# Antibody Fv variants against a cyanobacterial DUF1822 domain-containing protein

Target, a DUF1822 domain-containing protein from Cyanophyceae: MTVAQSAKPSSSNIAVTLKRLIDLLEEDETDEYGILQPSQSAFKLAMRFVVEAYEAMGDSFPRASASTDEKGGIRLTWSKLEPECEVRLVCPADAEQQAYLYHELGDTYAVEQNVTTSILVQWLEWLNQA

Starting Fv, with heavy (HC) and light (LC) chains each numbered sequentially: VH: QVQLVQSGAEVKKPGASVKVSCKASGYTLTDNSVHWVRQAPGQGLEYMGWIKPDDGETNYAQKFQGRVTMTRDTSISTVYMEVRRLRSDDTAVYYCATNADFKQVWGQGTLVTVSS VL: DIVMTQSPSSLSASVGDRVTITCRASQNINNFIHWYQHEPGKAPKLLIYAASYLLGGVTSRFSGSGSGTDFTLTISTLQPEDFATYYCLQLNRWPYTFGGGTKVDIK

Predicted complex (target, then binder):
């Protein structure tokens, strides 16, 4: 799984998102501040959500920022400035924990505990309307 | 248990100022924005603005720009909302609100009466 | 500013009735709208987030629908505790603005 992602246009939202995820694996496992590289289970789960959401949304799939949390989980974040809103997918480091989806509008928020791809797509389509 | 407790009712004359406090407990004040909403007698709710207590950033609705100041004192987990140059149409119940612990929490409201 | 026009401004209804309250936005706000319940002497209570999301702890008798400019709050079977004033709030554009409210009275 290497060259196929680099063949997509660099400006496409899926290509940017995939690159950001893959870049997390190219970090050292740790640095002087802690964990840099995500767990294998978090990466597989995040990759699955991104690919499945892109398959459902196509060109409407928005680009995410990606980061590793302190335990080796992955956060994928989508946001807009006006209206001020955010969707955040959290893929835990522990394979036995479920992903969850945070969504926020003007500082009011809620969490979808056992998020599925269809729930993620629903909230990304919501975010796209901003 | 997340809670916002506001200061008591105030009676003011036109031209004066009022400063309403909103004390947070059950969460860390700097984690969430605090919003201010008022309701004049016989009227609907009116959104006034917000403060981010971590850095003190504020945003006020146009109607209140120049007359309203929101501040915070993080050492006592409290935000303040001040309205200057009060007019009779500033008579209202003033509420603070925040989003913490997966729910929206409101203060009990502070009645401010402006009368000559 | 975006003007939110609620209708009706007041209504009388009996326990058990289906109640429908509407908000119309002066411009497209997509689904960036909340619904609040407000009893006098109490703080407002958030019922519906983002047009149709029912918050935890809110009875399933409440539902929200709509997108764009036209939005509806529905109470399927009115109960005694539902007699209050209801407000929509748009969060699409600063400043955030409430609708004028709909008072739901007994009878």

All structures and binding effects described here are predicted, not measured.

## 1. LC N30L, F32I and Y49H

Is complex formation favoured or disfavoured by LC N30L, F32I and Y49H?

Result: Strongly disfavoured, the prediction says. Originally, CDR-L1 Asn30 touches target Gln129, while Phe32 lies against target Pro83, Leu105, Trp126, Gln129 and Ala130. Framework Tyr49 hydrogen-bonds to target His103 and the Glu104 backbone. No reliable pose emerges. Shrinking both aromatics may cost packing, but the changes cannot be separated.

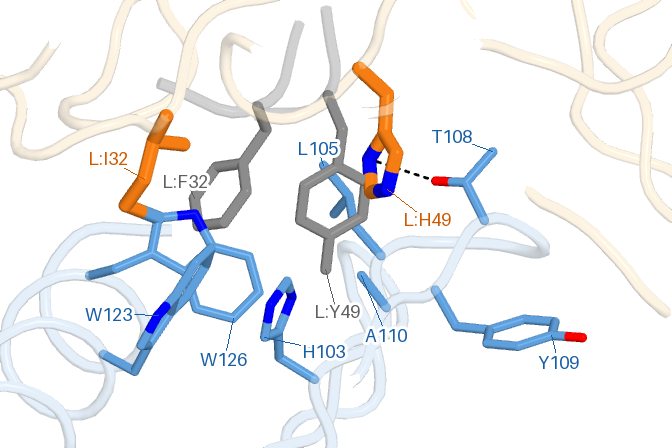
LC Y49H and F32I near target His103, Leu105 and Trp126, with old side chains gray, new ones orange and target residues blue. In every panel, a dashed line is a polar contact in that particular model; the discussion ignores those that don't recur across predictions.

## 2. LC Y53I

True or false: LC Y53I weakens binding.

Result: True, predicted binding is weaker. CDR-L2 Tyr53 rests against target His103, Ala110, Glu112 and Trp123 and hydrogen-bonds to Glu112. The variant's placement is uncertain, but isoleucine lacks both the flat ring and the hydroxyl, which probably matters.

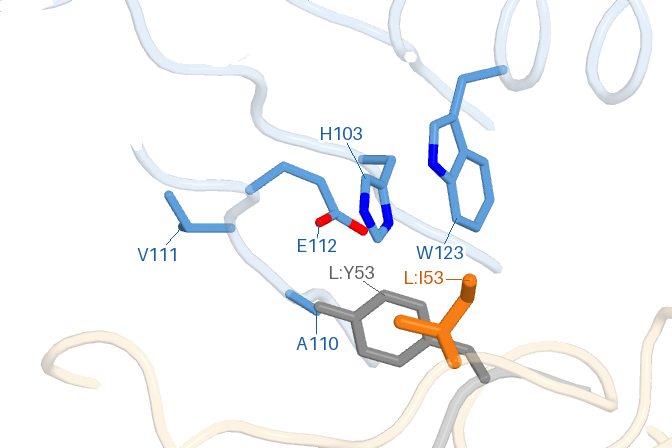
LC Y53I near target His103, Glu112 and Trp123.

## 3. LC N30D, F32L and R93Y

How does LC N30D/F32L/R93Y compare in affinity with the best design so far?

Result: Its predicted affinity falls far short, with no dependable pose. Beforehand, Asn30 meets target Gln129, and CDR-L3 Arg93 only grazes target Glu82. Losing the Phe32 ring is a plausible cause, as is adding net negative charge near an acidic target loop.

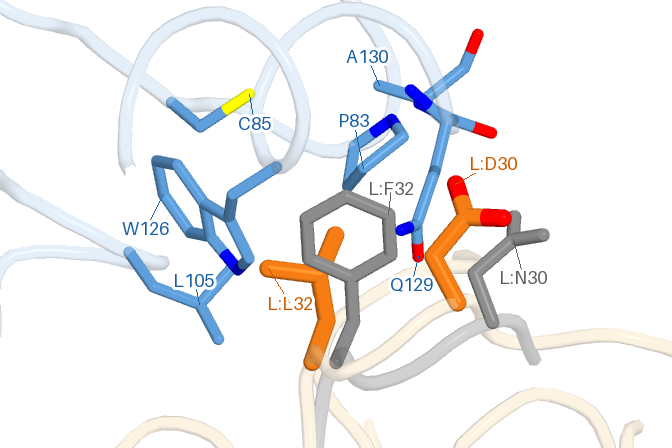
LC F32L and N30D, overlaid on the earlier pose, near target Leu105, Trp126 and Gln129.

## 4. LC N30R

Which binds more tightly, LC N30R or the best design so far?

Result: The best design so far, by prediction. A long, charged arginine may fit poorly where Asn30 touches target Gln129, though the model gives no trustworthy arrangement to confirm this.

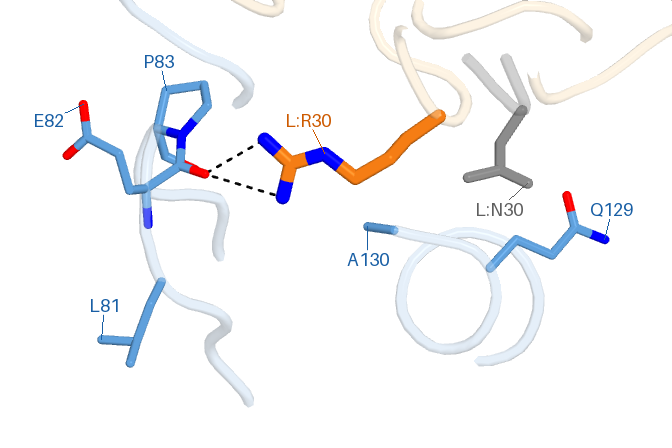
LC N30R near target Glu82, Pro83 and Gln129.

## 5. HC S33Y

Is HC S33Y worse at binding than the best design so far?

Result: Yes, it is predicted to be worse. CDR-H1 Ser33 hydrogen-bonds to target Asp107, and the variant cannot be placed reliably. A rigid, uncharged ring may be a poor match for this acidic loop.

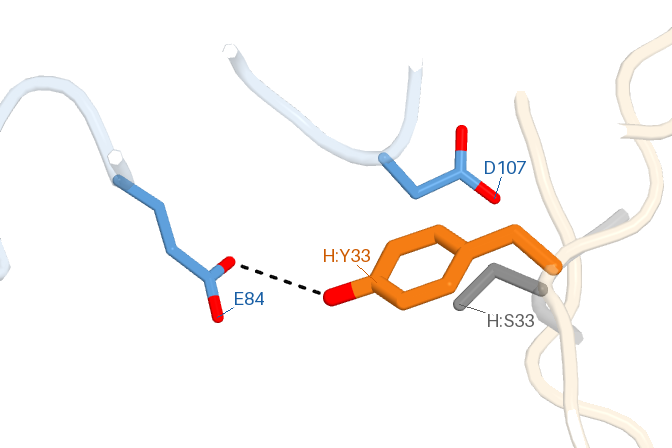
HC S33Y near target Glu84 and Asp107.

## 6. LC N31V, L91I and Y96P

Is LC N31V/L91I/Y96P an upgrade for binding?

Result: No, it is a large predicted downgrade, and its pose is unresolved. CDR-L1 Asn31 hydrogen-bonds to target Trp126, which valine's side chain cannot do. In CDR-L3, Leu91 contacts target Leu105 and Tyr96 brushes target Gly106. Isoleucine branches differently and proline constrains the backbone, so any of the changes could contribute.

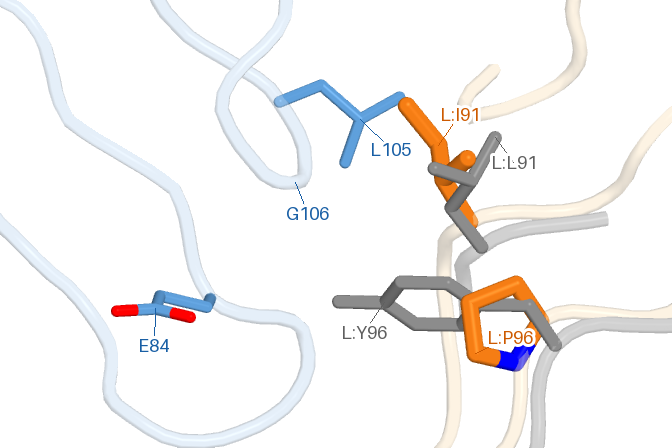
LC L91I and Y96P, overlaid on the earlier pose, near target Leu105 and Gly106.

## 7. LC L91Y

Does LC L91Y favour or disfavour complex formation?

Result: It strongly disfavours it in the model, leaving no credible pose. Leu91 makes a hydrophobic contact with target Leu105, and the space there probably cannot take a larger, hydroxyl-bearing ring.

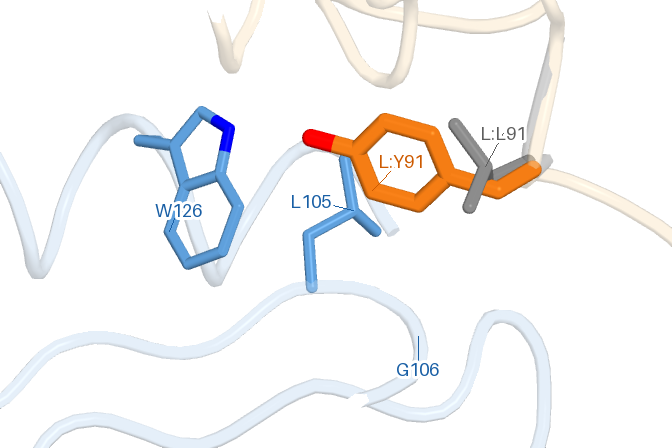
LC L91Y, overlaid on the earlier pose, near target Leu105, Gly106 and Trp126.

## 8. HC F102Q

True or false: HC F102Q makes the Fv a weaker binder.

Result: False, it is predicted to be stronger, and the change is kept. Like phenylalanine, CDR-H3 Gln102 lies along target Tyr109 and Val111 and makes a backbone hydrogen bond to Tyr109. Elsewhere, HC Ser33 loses its bond to target Asp107. These contacts do not explain the gain, but a ring appears unnecessary here.

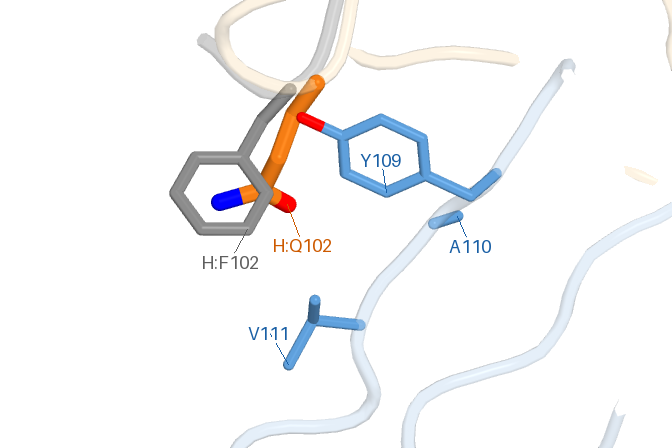
HC F102Q beside target Tyr109, Ala110 and Val111.

## 9. LC Y53W

How does the affinity of LC Y53W compare with the best design so far?

Result: It is computed to be much lower. Tryptophan still touches target His103, Glu112 and Trp123 but loses the Glu112 hydrogen bond and the Ala110 contact, which LC Tyr49 picks up. A larger ring apparently cannot substitute for tyrosine's shape and hydroxyl.

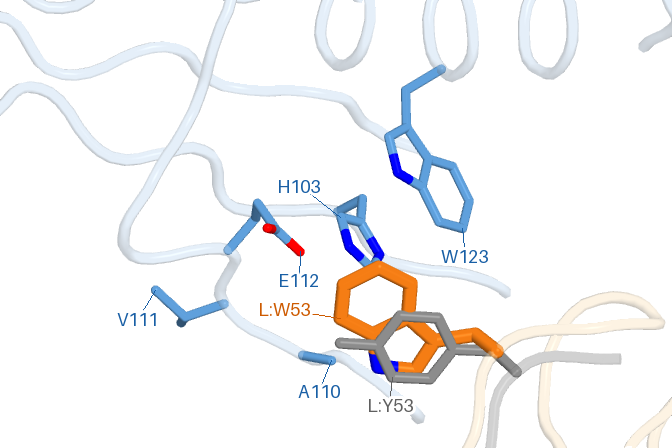
LC Y53W near target His103, Ala110, Glu112 and Trp123.

## 10. HC Q102V

Compare HC Q102V with the best design so far: which binds more tightly?

Result: The best design so far, by a wide predicted margin. The variant has no convincing pose. Glutamine and phenylalanine both reach target Tyr109 and Val111, whereas valine is short and branches next to the backbone, which may spoil that fit.

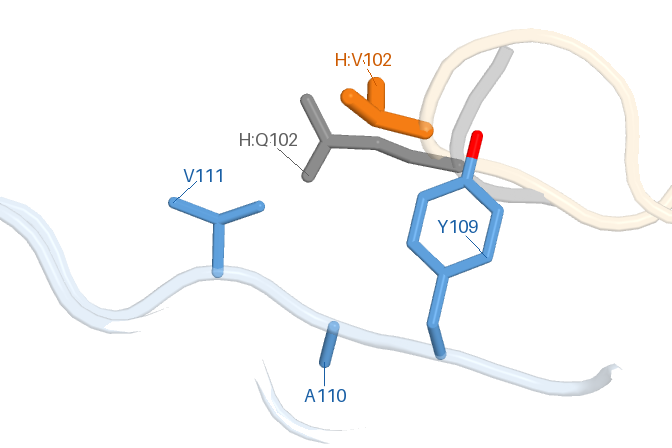
HC Q102V near target Tyr109 and Val111.

## 11. LC Y53F and N92Y

Does LC Y53F/N92Y bind worse than the best design so far?

Result: Yes, its modelled binding is worse. Phe53 preserves the ring contacts but cannot hydrogen-bond to target Glu112. CDR-L3 Tyr92 settles against target Pro83, which asparagine only skimmed. LC Arg93 gains contact with target Glu82, and HC Ser33 regains its bond to target Asp107. The missing hydroxyl is the likelier cause, though it is not isolated.

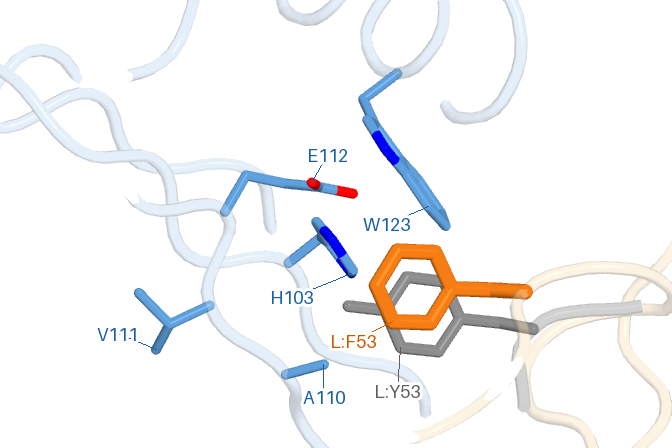
LC Y53F near target His103, Glu112 and Trp123.

## 12. LC F32W

Is LC F32W an upgrade over the best design so far?

Result: No, predicted binding drops sharply and the pose becomes uncertain. Phe32 sits among target Pro83, Leu105 and Trp126, where tryptophan may be too bulky. Variants containing isoleucine or leucine here also fared badly, suggesting a close fit to phenylalanine, although those carried other changes.

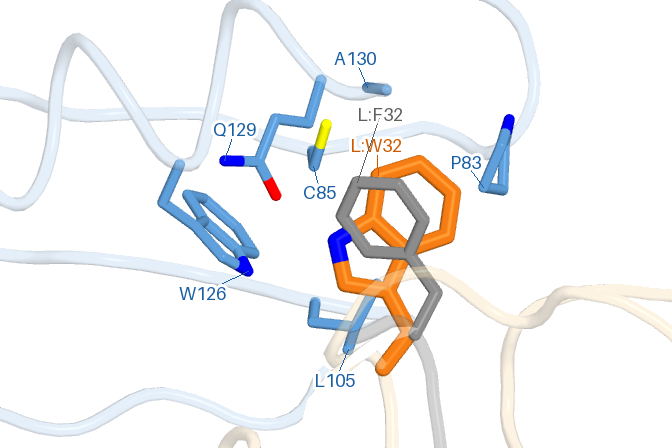
LC F32W near target Pro83, Leu105 and Trp126.

## 13. HC S33R

Is complex formation favoured or disfavoured by HC S33R?

Result: Favoured in the prediction, so Arg33 joins Gln102. Serine by now makes only marginal contact with target Asp107. Arginine lies against that residue and forms a salt bridge with target Glu84. Flexible reach and positive charge probably succeed where tyrosine's bulk did not.

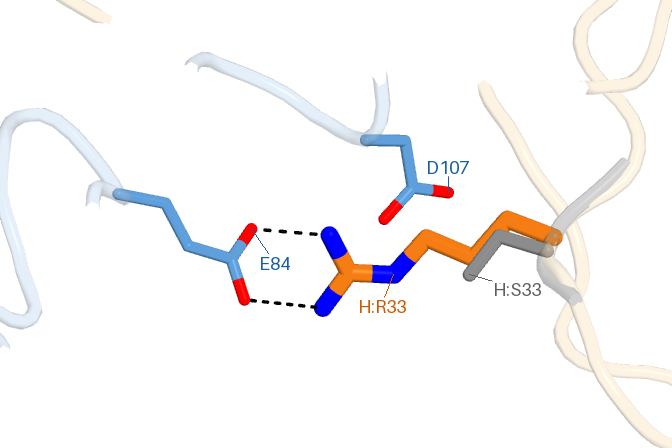
HC S33R with target Glu84 and Asp107.

## 14. LC N92Y

True or false: LC N92Y alone weakens binding.

Result: False; predicted binding barely shifts, and the change is not kept. Tyrosine again firms up the contact with target Pro83. LC Arg93, LC His34 and HC Asn99 gain contacts with target Glu82, Thr108 and Tyr109 respectively, without evident benefit. This points to Y53F as the liability in variant 11, though that design lacked HC Arg33.

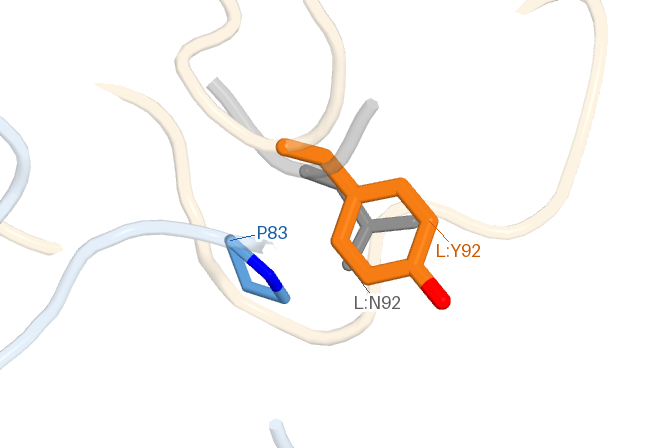
LC N92Y beside target Pro83.

## 15. LC N30T and Y53F

How does LC N30T/Y53F compare in affinity with the best design so far?

Result: It falls short in the prediction. Thr30 still touches target Gln129, while Phe53 again keeps its packing but loses the bond to target Glu112. LC Phe32 trades target Gln129 for Cys85, and LC His34 gains contact with target Thr108. The recurring loss implicates the hydroxyl, although N30T may contribute.

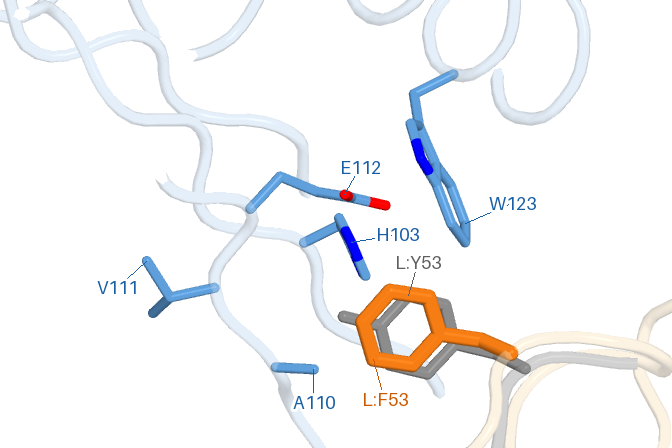
LC Y53F near target His103, Ala110, Glu112 and Trp123.

## 16. HC A100I and D101N

Which binds more tightly, HC A100I/D101N or the best design so far?

Result: The variant is predicted to, and both CDR-H3 changes carry forward. Ile100, like alanine, scarcely reaches target Tyr109, and Asn101 retains the backbone hydrogen bond to it. LC Trp94 gains a backbone bond to target Glu82, and LC His34 gains contact with target Thr108. Removing a negative charge near an acidic surface may help, but neither change is tested alone.

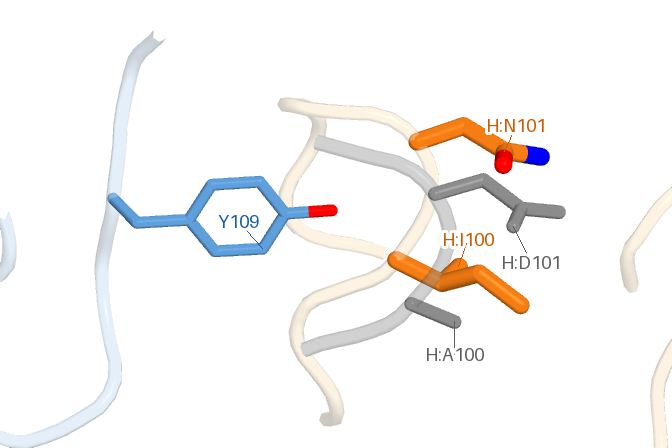
HC D101N and A100I beside target Tyr109.

## 17. HC N99S with LC N30G and N31T

Is HC N99S with LC N30G and N31T worse at binding than the best design so far?

Result: No, it is predicted to be better, and all three changes stay. CDR-H3 Ser99 keeps a hydrogen bond to target Asp107, gives up the one to its backbone, and bonds to target Thr108 instead of merely touching it. Gly30 loses asparagine's packing and hydrogen bond at target Gln129, but Thr31 takes over both while still bonding to target Trp126.

HC Gln102 loses its backbone bond to target Tyr109, and LC His34 and Tyr49 lose contact with target Thr108 and Tyr109 respectively. The new polar contacts may outweigh these losses, though the credit cannot be divided.

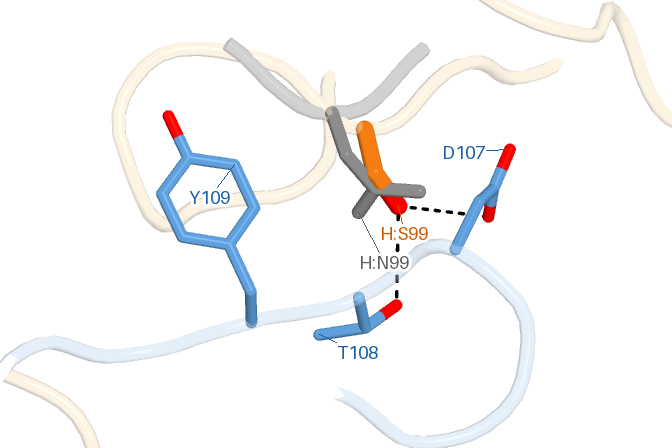
HC N99S near target Asp107, Thr108 and Tyr109.

## What this target wants from a binder

Variant 17 is the best overall, with a confidently modelled interface and far better predicted binding than the start. It carries HC S33R, N99S, A100I, D101N and F102Q, plus LC N30G and N31T.

Final sequence: VH: QVQLVQSGAEVKKPGASVKVSCKASGYTLTDNRVHWVRQAPGQGLEYMGWIKPDDGETNYAQKFQGRVTMTRDTSISTVYMEVRRLRSDDTAVYYCATSINQKQVWGQGTLVTVSS VL: DIVMTQSPSSLSASVGDRVTITCRASQNIGTFIHWYQHEPGKAPKLLIYAASYLLGGVTSRFSGSGSGTDFTLTISTLQPEDFATYYCLQLNRWPYTFGGGTKVDIK

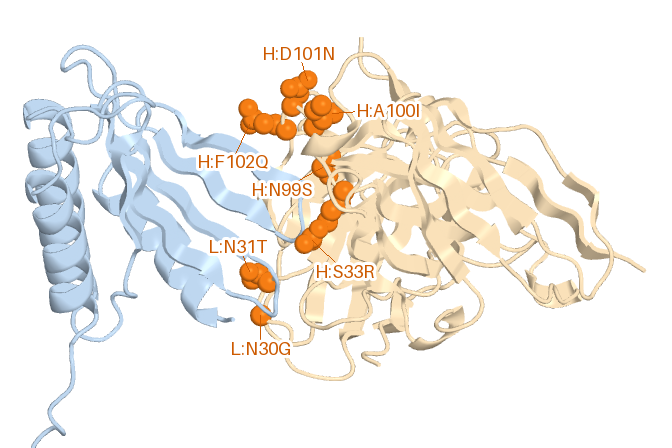
The final complex, with the target pale blue, the binder pale orange and side chains that differ from the start as orange spheres.

On the LC, the predictions favour retaining Phe32 and Leu91 against target Leu105, Tyr49 along the target's His103–Leu105 strand, and Tyr53 with its hydroxyl reaching target Glu112. Tyr49 is only changed in combination, so its case rests mainly on its contacts. Gly30 and Thr31, as part of a joint change, suit the target helix at Trp126 and Gln129.

On the HC, they favour a long, positive side chain at 33 for target Glu84, and hydrogen-bonding groups at 35, 99 and 104 for target Asp107 and Thr108. They also favour Ile100 and neutral Asn101 as a pair, and glutamine at 102, which finally bonds to the target's Val111 backbone.

They argue against larger rings at LC 32, 53 and 91, losing the LC Tyr53 hydroxyl, arginine at LC 30, tyrosine at HC 33 and valine at HC 102. Extra packing from LC 92 brings no predicted gain.